The target was mercuric reductase from Actinomycetes, possibly a single domain of it.

Target sequence: MAKSKPRALRLQVQGMSCIGCEQRIGTALRRLDGVVEASADHLTGEVRVRFDPTGTDRGALVERIVLAGYTVEADNATDTNIDTDNDSVPVERGDR

Starting nanobody, numbered sequentially: EVQLVESGGGLVQAGGSLRLSCVASGIDVENSGLAWYRQPPGNERDWVATIIRDQKVSADSVKGRFTVSRDNAKNTLYLQMNSLEPEDTATYYCWDFRHKIWGQGTLVTVSS

Computed backbone of the complex, before any changes:
């Protein structure tokens, strides 16, 4: 299978109160095959994920965050490709 | 053994509505993270909606048109689909995140 380019996703997450929450969310997301990078900011509530779309998807990422005890707001985040060429143009960028 | 069985698919005209069901056995839908995915003909499987605990989230492409829900007494996950469009044509699957199992799928065809 040809390698797909990583995709970027930003989510607004409620319930993060400390740096420990950032680490818990990051660890939970990185357990999914296909996650390249994951970070969380408890001050803004923003979670950023870079992932291989052949290995995982937004539904799985959201499930991991909610299972860890947090609430994901409606996805208003832009699904931004960070490469110049997107080998998969996803419909999950519905606000675009 | 965990099993998920989808039903409710069929042929519907654009603008119409359908409700899909996913009957679960071997798990309690109340305490499970469950999702609907769909696979359009010739395309990859796409996420549609997730329900876990008291939270529902859905893909932007179906937001406002599709609603995921469950009936704990019937151990059944539902997907209410309104304002259907031809691009919603796909085989719809339910998914259990914990056990990583799919149902067999139910075909929805939306005609123009």
């Amino acid at each position: 299978m040809a390698k797909s380019k990583p995709r970027a996703l930003r989510l607004q997450v409620q319930g993060m109160s400390c740096i420990g929450c950032e680490q818990r969310i990051g660890t939970a997301l990185r357990r999914l095959d296909g996650v390249v990078e994951a970070s969380a900011d408890h001050l803004t509530g923003e979670v950023r994920v870079r992932f291989d779309p052949t290995g995982t998807d937004r539904g799985a990422l959201v499930e991991r965050i909610v299972l860890a005890g947090y609430t994901v707001e409606a996805d208003n985040a832009t699904d931004t490709n960070i490469d110049t060429d997107n080998d998969s143009v996803p419909v999950e960028r519905g606000d675009r | 053994e965990v099993q998920l069985v989808e039903s409710g698919g069929g042929l519907v005209q654009a603008g119409g509505s359908l409700r899909l069901s996913c009957v679960a056995s071997g798990i309690d839908v109340e305490n499970s993270g469950l999702a609907w995915y769909r696979q359009p003909p010739g395309n990859e499987r796409d996420w549609v909606a997730t329900i876990i605990r008291d939270q529902k989230v859905s893909a932007d492409s179906v937001k406002g048109r599709f609603t995921v829900s469950r009936d704990n007494a019937k151990n059944t996950l539902y997907l209410q689909m309104n304002s259907l469009e031809p691009e919603d044509t796909a085989t719809y699957y339910c998914w259990d995140f914990r056990h990583k199992i799919w149902g067999q799928g139910t075909l929805v065809t939306v005609s123009s």

Every structure here, and every gain, loss or tie, was a computed estimate rather than a measurement.

## Design 1: T50D

In the starting binder, T50 of CDR2 only grazed target G59. Changing it to aspartate was expected to hurt badly, and no reliable binding pose emerged. A negative charge may have been unwelcome so near the acidic target residue E63.

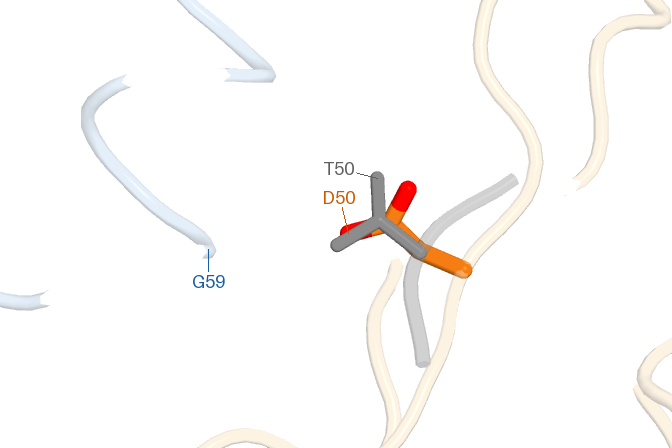
T50D overlaid on the earlier pose near target G59, with the old side chain gray, the new one orange and target residues blue. Only one of the repeated predictions is pictured each time, with dashes for its possible hydrogen bonds; the text counts only contacts that most of the models share.

## Design 2: G33S

The binder's G33, in CDR1, had no consistent contact with the target. With serine there, the design came out ahead in the prediction and became the running best. S33 packed against target E63 and hydrogen-bonded to it, probably giving that carboxylate a useful partner. The pose also shifted, letting binder Q55 bond to the target's Y70 backbone and binder V57 reach target V72.

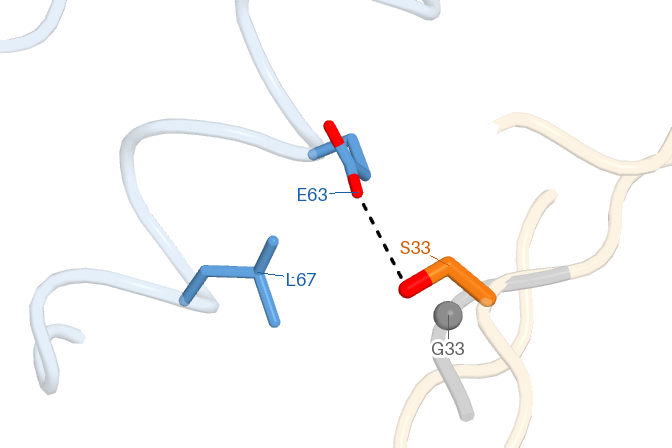
G33S with target E63 and L67.

## Design 3: I52V

This mutation shortened I52 of CDR2, which rested on target helix residues E63 and V66. The prediction was essentially unchanged, so isoleucine stayed. V52 touched target V66 and L67, and binder R53 also packed on L67. One set of modest contacts seemed to have been traded for another.

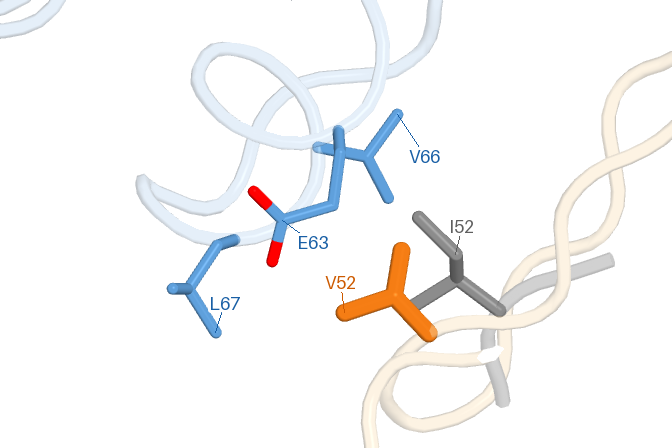
I52V with target E63, V66 and L67.

## Design 4: R53L, Q55Y, F97Q

In CDR2, R53 hydrogen-bonded to the backbone of target V66, while Q55 bonded to the backbones of Y70 and V72 and packed on V66 and T71. F97 of CDR3 lay over target G59, A60 and E63. Replacing all three left the design far behind in the prediction, without a dependable pose. Losing both polar anchors and an aromatic face may have been too much, though no single mutation could be blamed.

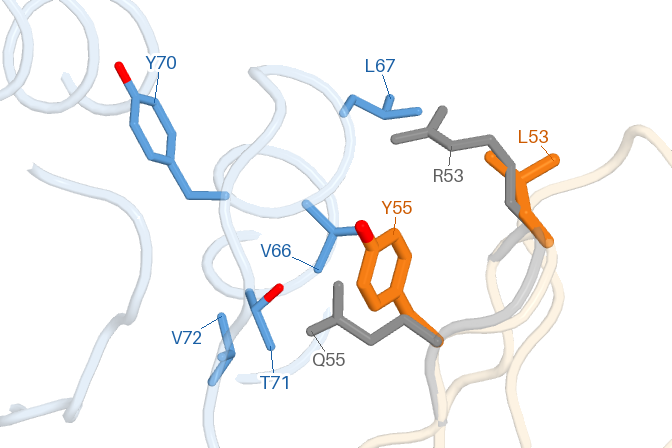
Q55Y and R53L overlaid on the earlier pose, with target V66, L67 and Y70 to V72.

## Design 5: V57F, S58Y, F97Y

In CDR2, V57 touched target V62 and V72, and S58 had no steady partner. Binder F97 covered target G59, A60 and E63. Together the mutations were expected to help greatly, and all three entered the running best.

F57 spread across target V62, V66, V72 and A74, a nonpolar patch suited to a broad ring. Y97 kept the old packing and added a hydrogen bond to the target's G59 backbone, while Y58 made no consistent contact. As the pose shifted, binder D60 formed a salt bridge with target R58, W47 packed on target D57 and I52 on target L67, though Q55 lost its bond to target Y70. This comparison alone could not apportion the gain.

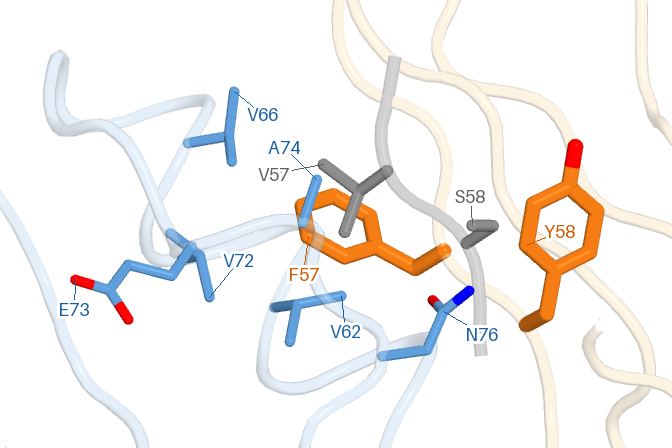
V57F and S58Y with target V62, V66, V72, E73, A74 and N76.

## Design 6: N31T, I52V, K56V

N31 of CDR1 had no regular target contact. In CDR2, I52 packed on target E63, V66 and L67, and K56 brushed A74. The combination came out ahead in the prediction and was carried forward as the running best.

Neither T31 nor V56 engaged the target steadily, and V52 kept only E63 and V66. Binder R53, however, gained packing on target V66 and a hydrogen bond to the L67 backbone. The benefit may have been indirect, through a better-seated loop. I52V had been neutral in an earlier background, and the responsible mutation remained unknown.

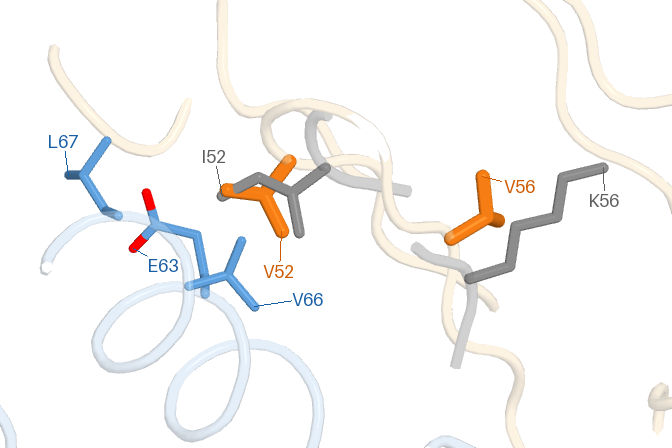
I52V and K56V with target E63, V66 and L67.

## Design 7: F57V

Binder F57, which covered target V62, V66, V72 and A74, was returned to valine. The predicted cost was large. V57 reached only V62, and binder R53 lost its bond to the target's V66 backbone. This isolated the ring's value and suggested that it supplied much of the gain in design 5.

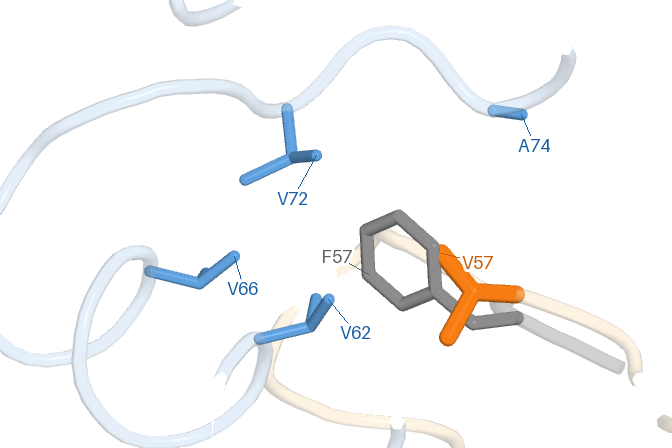
F57V with target V62, V66, V72 and A74.

## Design 8: S33F, R53V, Q55F

Binder S33 hydrogen-bonded to target E63, R53 to the V66 and L67 backbones, and Q55 to the V72 backbone. Making all three hydrophobic was expected to hurt severely, and no convincing pose was found. None of the new side chains could form those bonds, a likely reason for their joint effect.

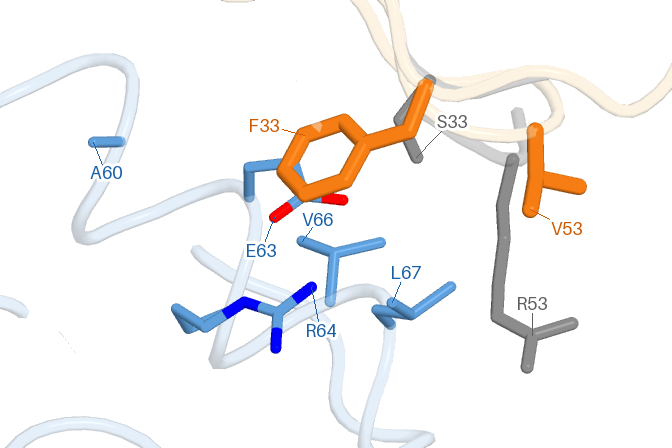
S33F and R53V overlaid on the earlier pose, with target A60, E63, R64, V66 and L67.

## Design 9: S33L, R53Y, A59P

Binder S33 held target E63, R53 bonded to the backbone at V66 and L67, and A59 of CDR2 lightly touched target R58. This design fell far behind in the prediction and had no settled pose. Leucine could not hydrogen-bond to E63, tyrosine may have been a poor substitute for arginine, and proline may have strained CDR2. These effects were not separable.

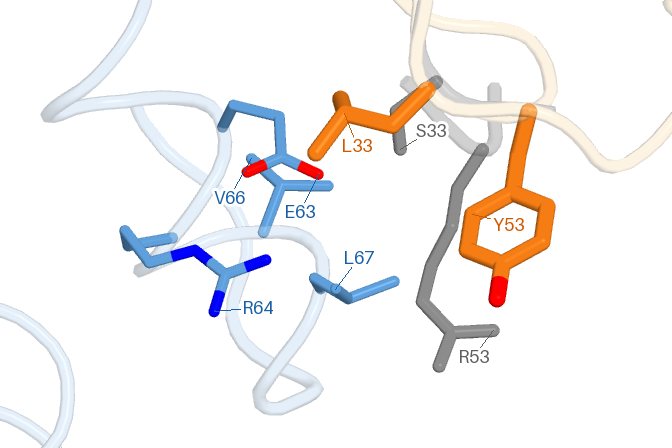
S33L and R53Y overlaid on the earlier pose, with target E63, R64, V66 and L67.

## Design 10: S33T

This mutation added a methyl group to binder S33, which packed on and hydrogen-bonded to target E63. It was expected to hurt a great deal. T33 still touched E63 but no longer bonded to it. Binder F57 also lost target A74, and Y97 lost its bond to target G59. Having a hydroxyl was evidently not enough, perhaps because the branch prevented it from pointing the same way.

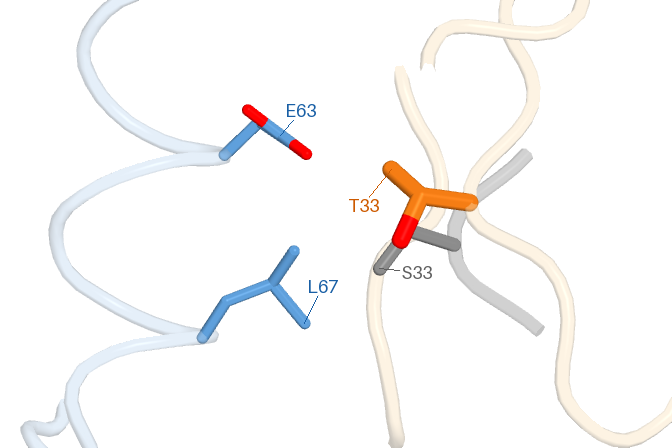
S33T with target E63 and L67.

## Design 11: V52R

Binder V52 sat against target E63 and V66. Arginine in its place came out far behind in the prediction, with no trustworthy pose. Although E63 offered an opposite charge, the long side chain probably fitted poorly so close to the helix.

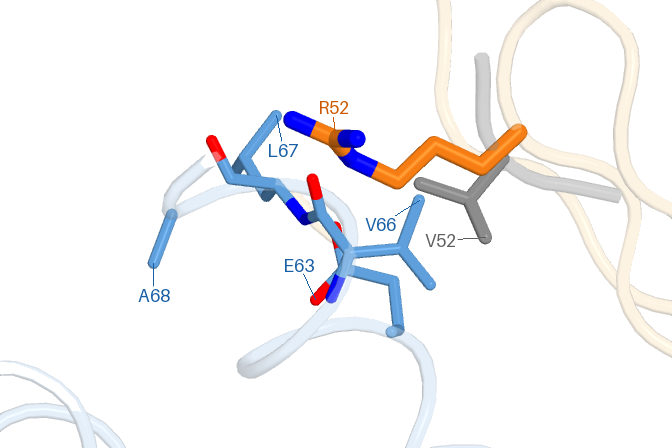
V52R overlaid on the earlier pose, with target E63, V66, L67 and A68.

## Design 12: V52N

The same valine, packed on target E63 and V66, became asparagine. A heavy loss was predicted, and the binder's placement was uncertain. Since asparagine is close to valine in size and the larger isoleucine had been tolerated, the position appeared to need a nonpolar surface.

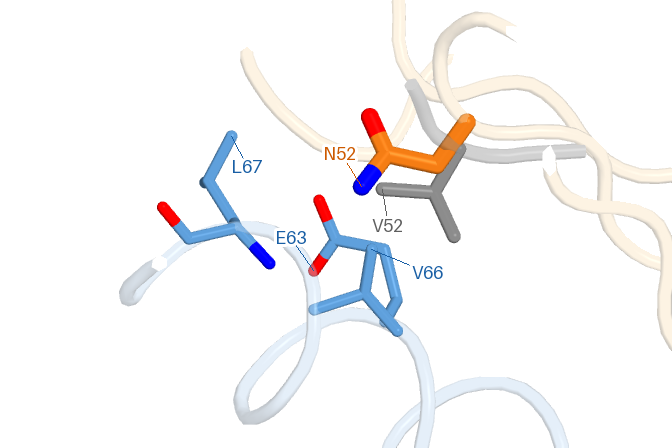
V52N overlaid on the earlier pose, with target E63, V66 and L67.

## Design 13: R53Y, F57M, Y97I

Binder R53 bonded to the target backbone at V66 and L67, F57 covered the patch around V62 and V72, and Y97 lay over G59, A60 and E63. The set was expected to hurt badly and gave no reliable pose. It may have weakened three anchors at once, but their shares were unknown.

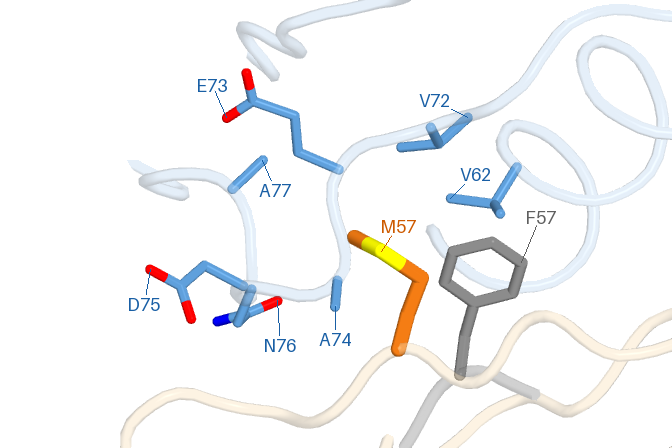
F57M overlaid on the earlier pose, with target V62 and V72 to A77.

## Design 14: F57M

Here methionine alone replaced the binder ring lying on target V62, V66, V72 and A74. The design came out behind in the prediction, though less so than with valine. M57 kept three of those partners but lost V66, which binder Q55 now touched. A flexible hydrophobic chain seemed to fill the patch only partly.

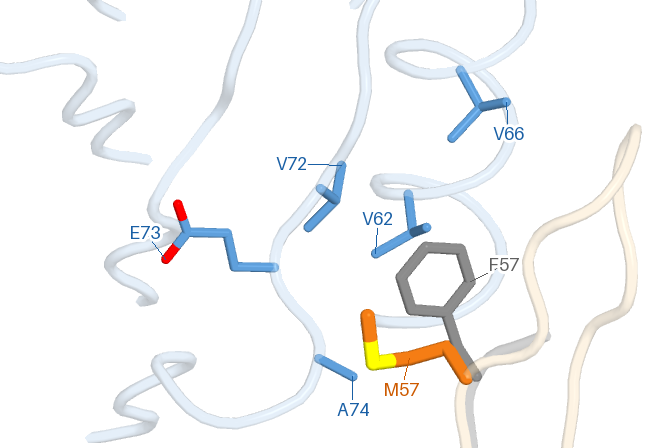
F57M with target V62, V66, V72, E73 and A74.

## Design 15: T50V

In the running best, binder T50 packed on target E63. Swapping its hydroxyl for a methyl was expected to hurt. V50 kept that contact, but binder Y97 lost its bond to the target's G59 backbone. The hydroxyl may have helped organize nearby residues, although its own target contacts did not explain the loss.

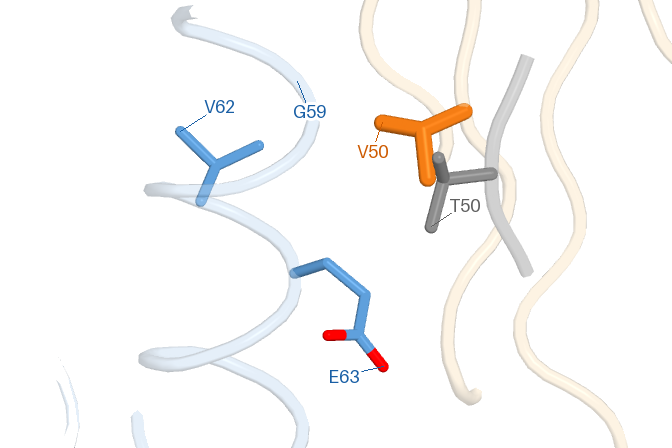
T50V with target G59, V62 and E63.

## Design 16: S33G, V52L, Y58M

Binder S33 bonded to target E63, V52 packed on E63 and V66, and the backbone of Y58 now hydrogen-bonded to target R58. The prediction put this design far behind.

G33 lost E63, while L52 added target V62 and M58 kept the backbone bond. In a shifted pose, binder R53 lost its hold on target V66 and L67. Binder K63 gained a salt bridge to target D75, but binder K100 approached the like-charged target R64. The lost hydrogen bonds probably outweighed the additions, with no one mutation isolated.

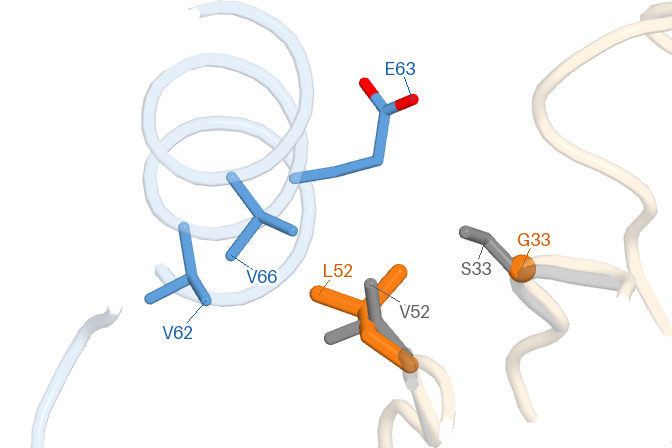
V52L and S33G with target V62, E63 and V66, the old binder overlaid on the new pose.

## Design 17: S33P, T50D, Y97K

Binder S33, T50 and Y97 all touched target E63, and Y97 also bonded to the G59 backbone. Mutating them together was expected to hurt severely, and no credible pose remained. T50D had already been damaging alone, so little could be concluded about proline or lysine.

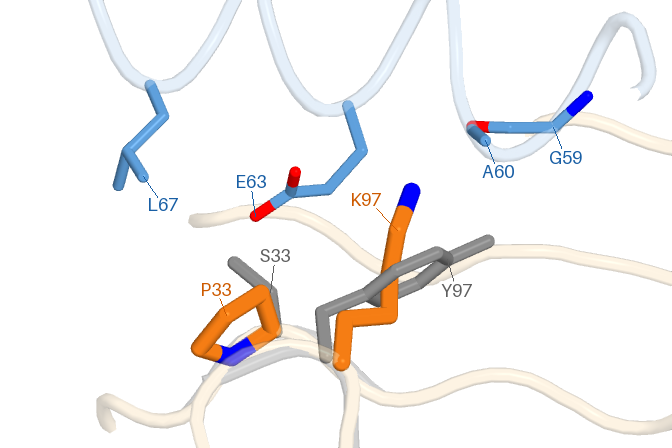
Y97K and S33P overlaid on the earlier pose, with target G59, A60, E63 and L67.

## Design 18: T50S, V52L, Y58L

Binder T50 packed on target E63, V52 on E63 and V66, and Y58 made a backbone bond to target R58. This design came out far behind in the prediction. S50 only skimmed target G59, L58 scarcely met R58, and L52 again added V62. Binder S33 lost E63 entirely, and R53 lost its bond to L67. Leucine at 52 may have displaced its neighbours, as design 16 also hinted, but it was never tested alone.

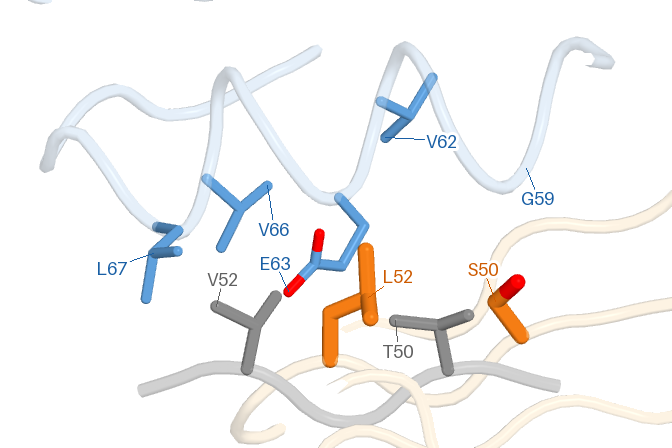
V52L and T50S with target G59, V62, E63, V66 and L67.

## The resulting nanobody

Design 6 was the best overall, far ahead of the start in the prediction and with a confidently modelled interface. It carried N31T, G33S, I52V, K56V, V57F, S58Y and F97Y.

Final sequence: EVQLVESGGGLVQAGGSLRLSCVASGIDVETSSLAWYRQPPGNERDWVATIVRDQVFYADSVKGRFTVSRDNAKNTLYLQMNSLEPEDTATYYCWDYRHKIWGQGTLVTVSS

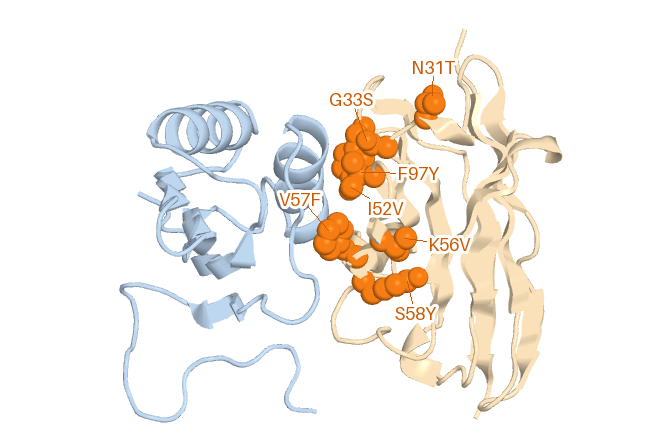
The final complex, with the target pale blue, the binder pale orange and side chains changed from the start as orange spheres.

The predictions favored a binder that combined hydrophobic coverage with well-placed hydrogen bonds. The clearest preferences were phenylalanine at binder position 57, over target V62, V66, V72 and A74, and serine at 33, bonded to target E63. Beside that glutamate, they favored threonine at 50 and a compact nonpolar residue at 52, either valine or isoleucine.

Binder R53 and Q55 held the target backbone at V66, L67 and V72, and Y97 covered G59, A60 and E63. The predictions supported keeping all three, although they were only changed in combinations. Framework residues Y37, W47 and D60 completed the interface around target D57 and R58, where binder K63 remained near the like-charged R58, an untested possible liability.

The predictions disfavored aspartate or valine at 50, arginine or asparagine at 52, valine or methionine at 57, and even one extra methyl at 33. New contacts did not compensate in designs that also lost the hydrogen bonds of S33 and R53.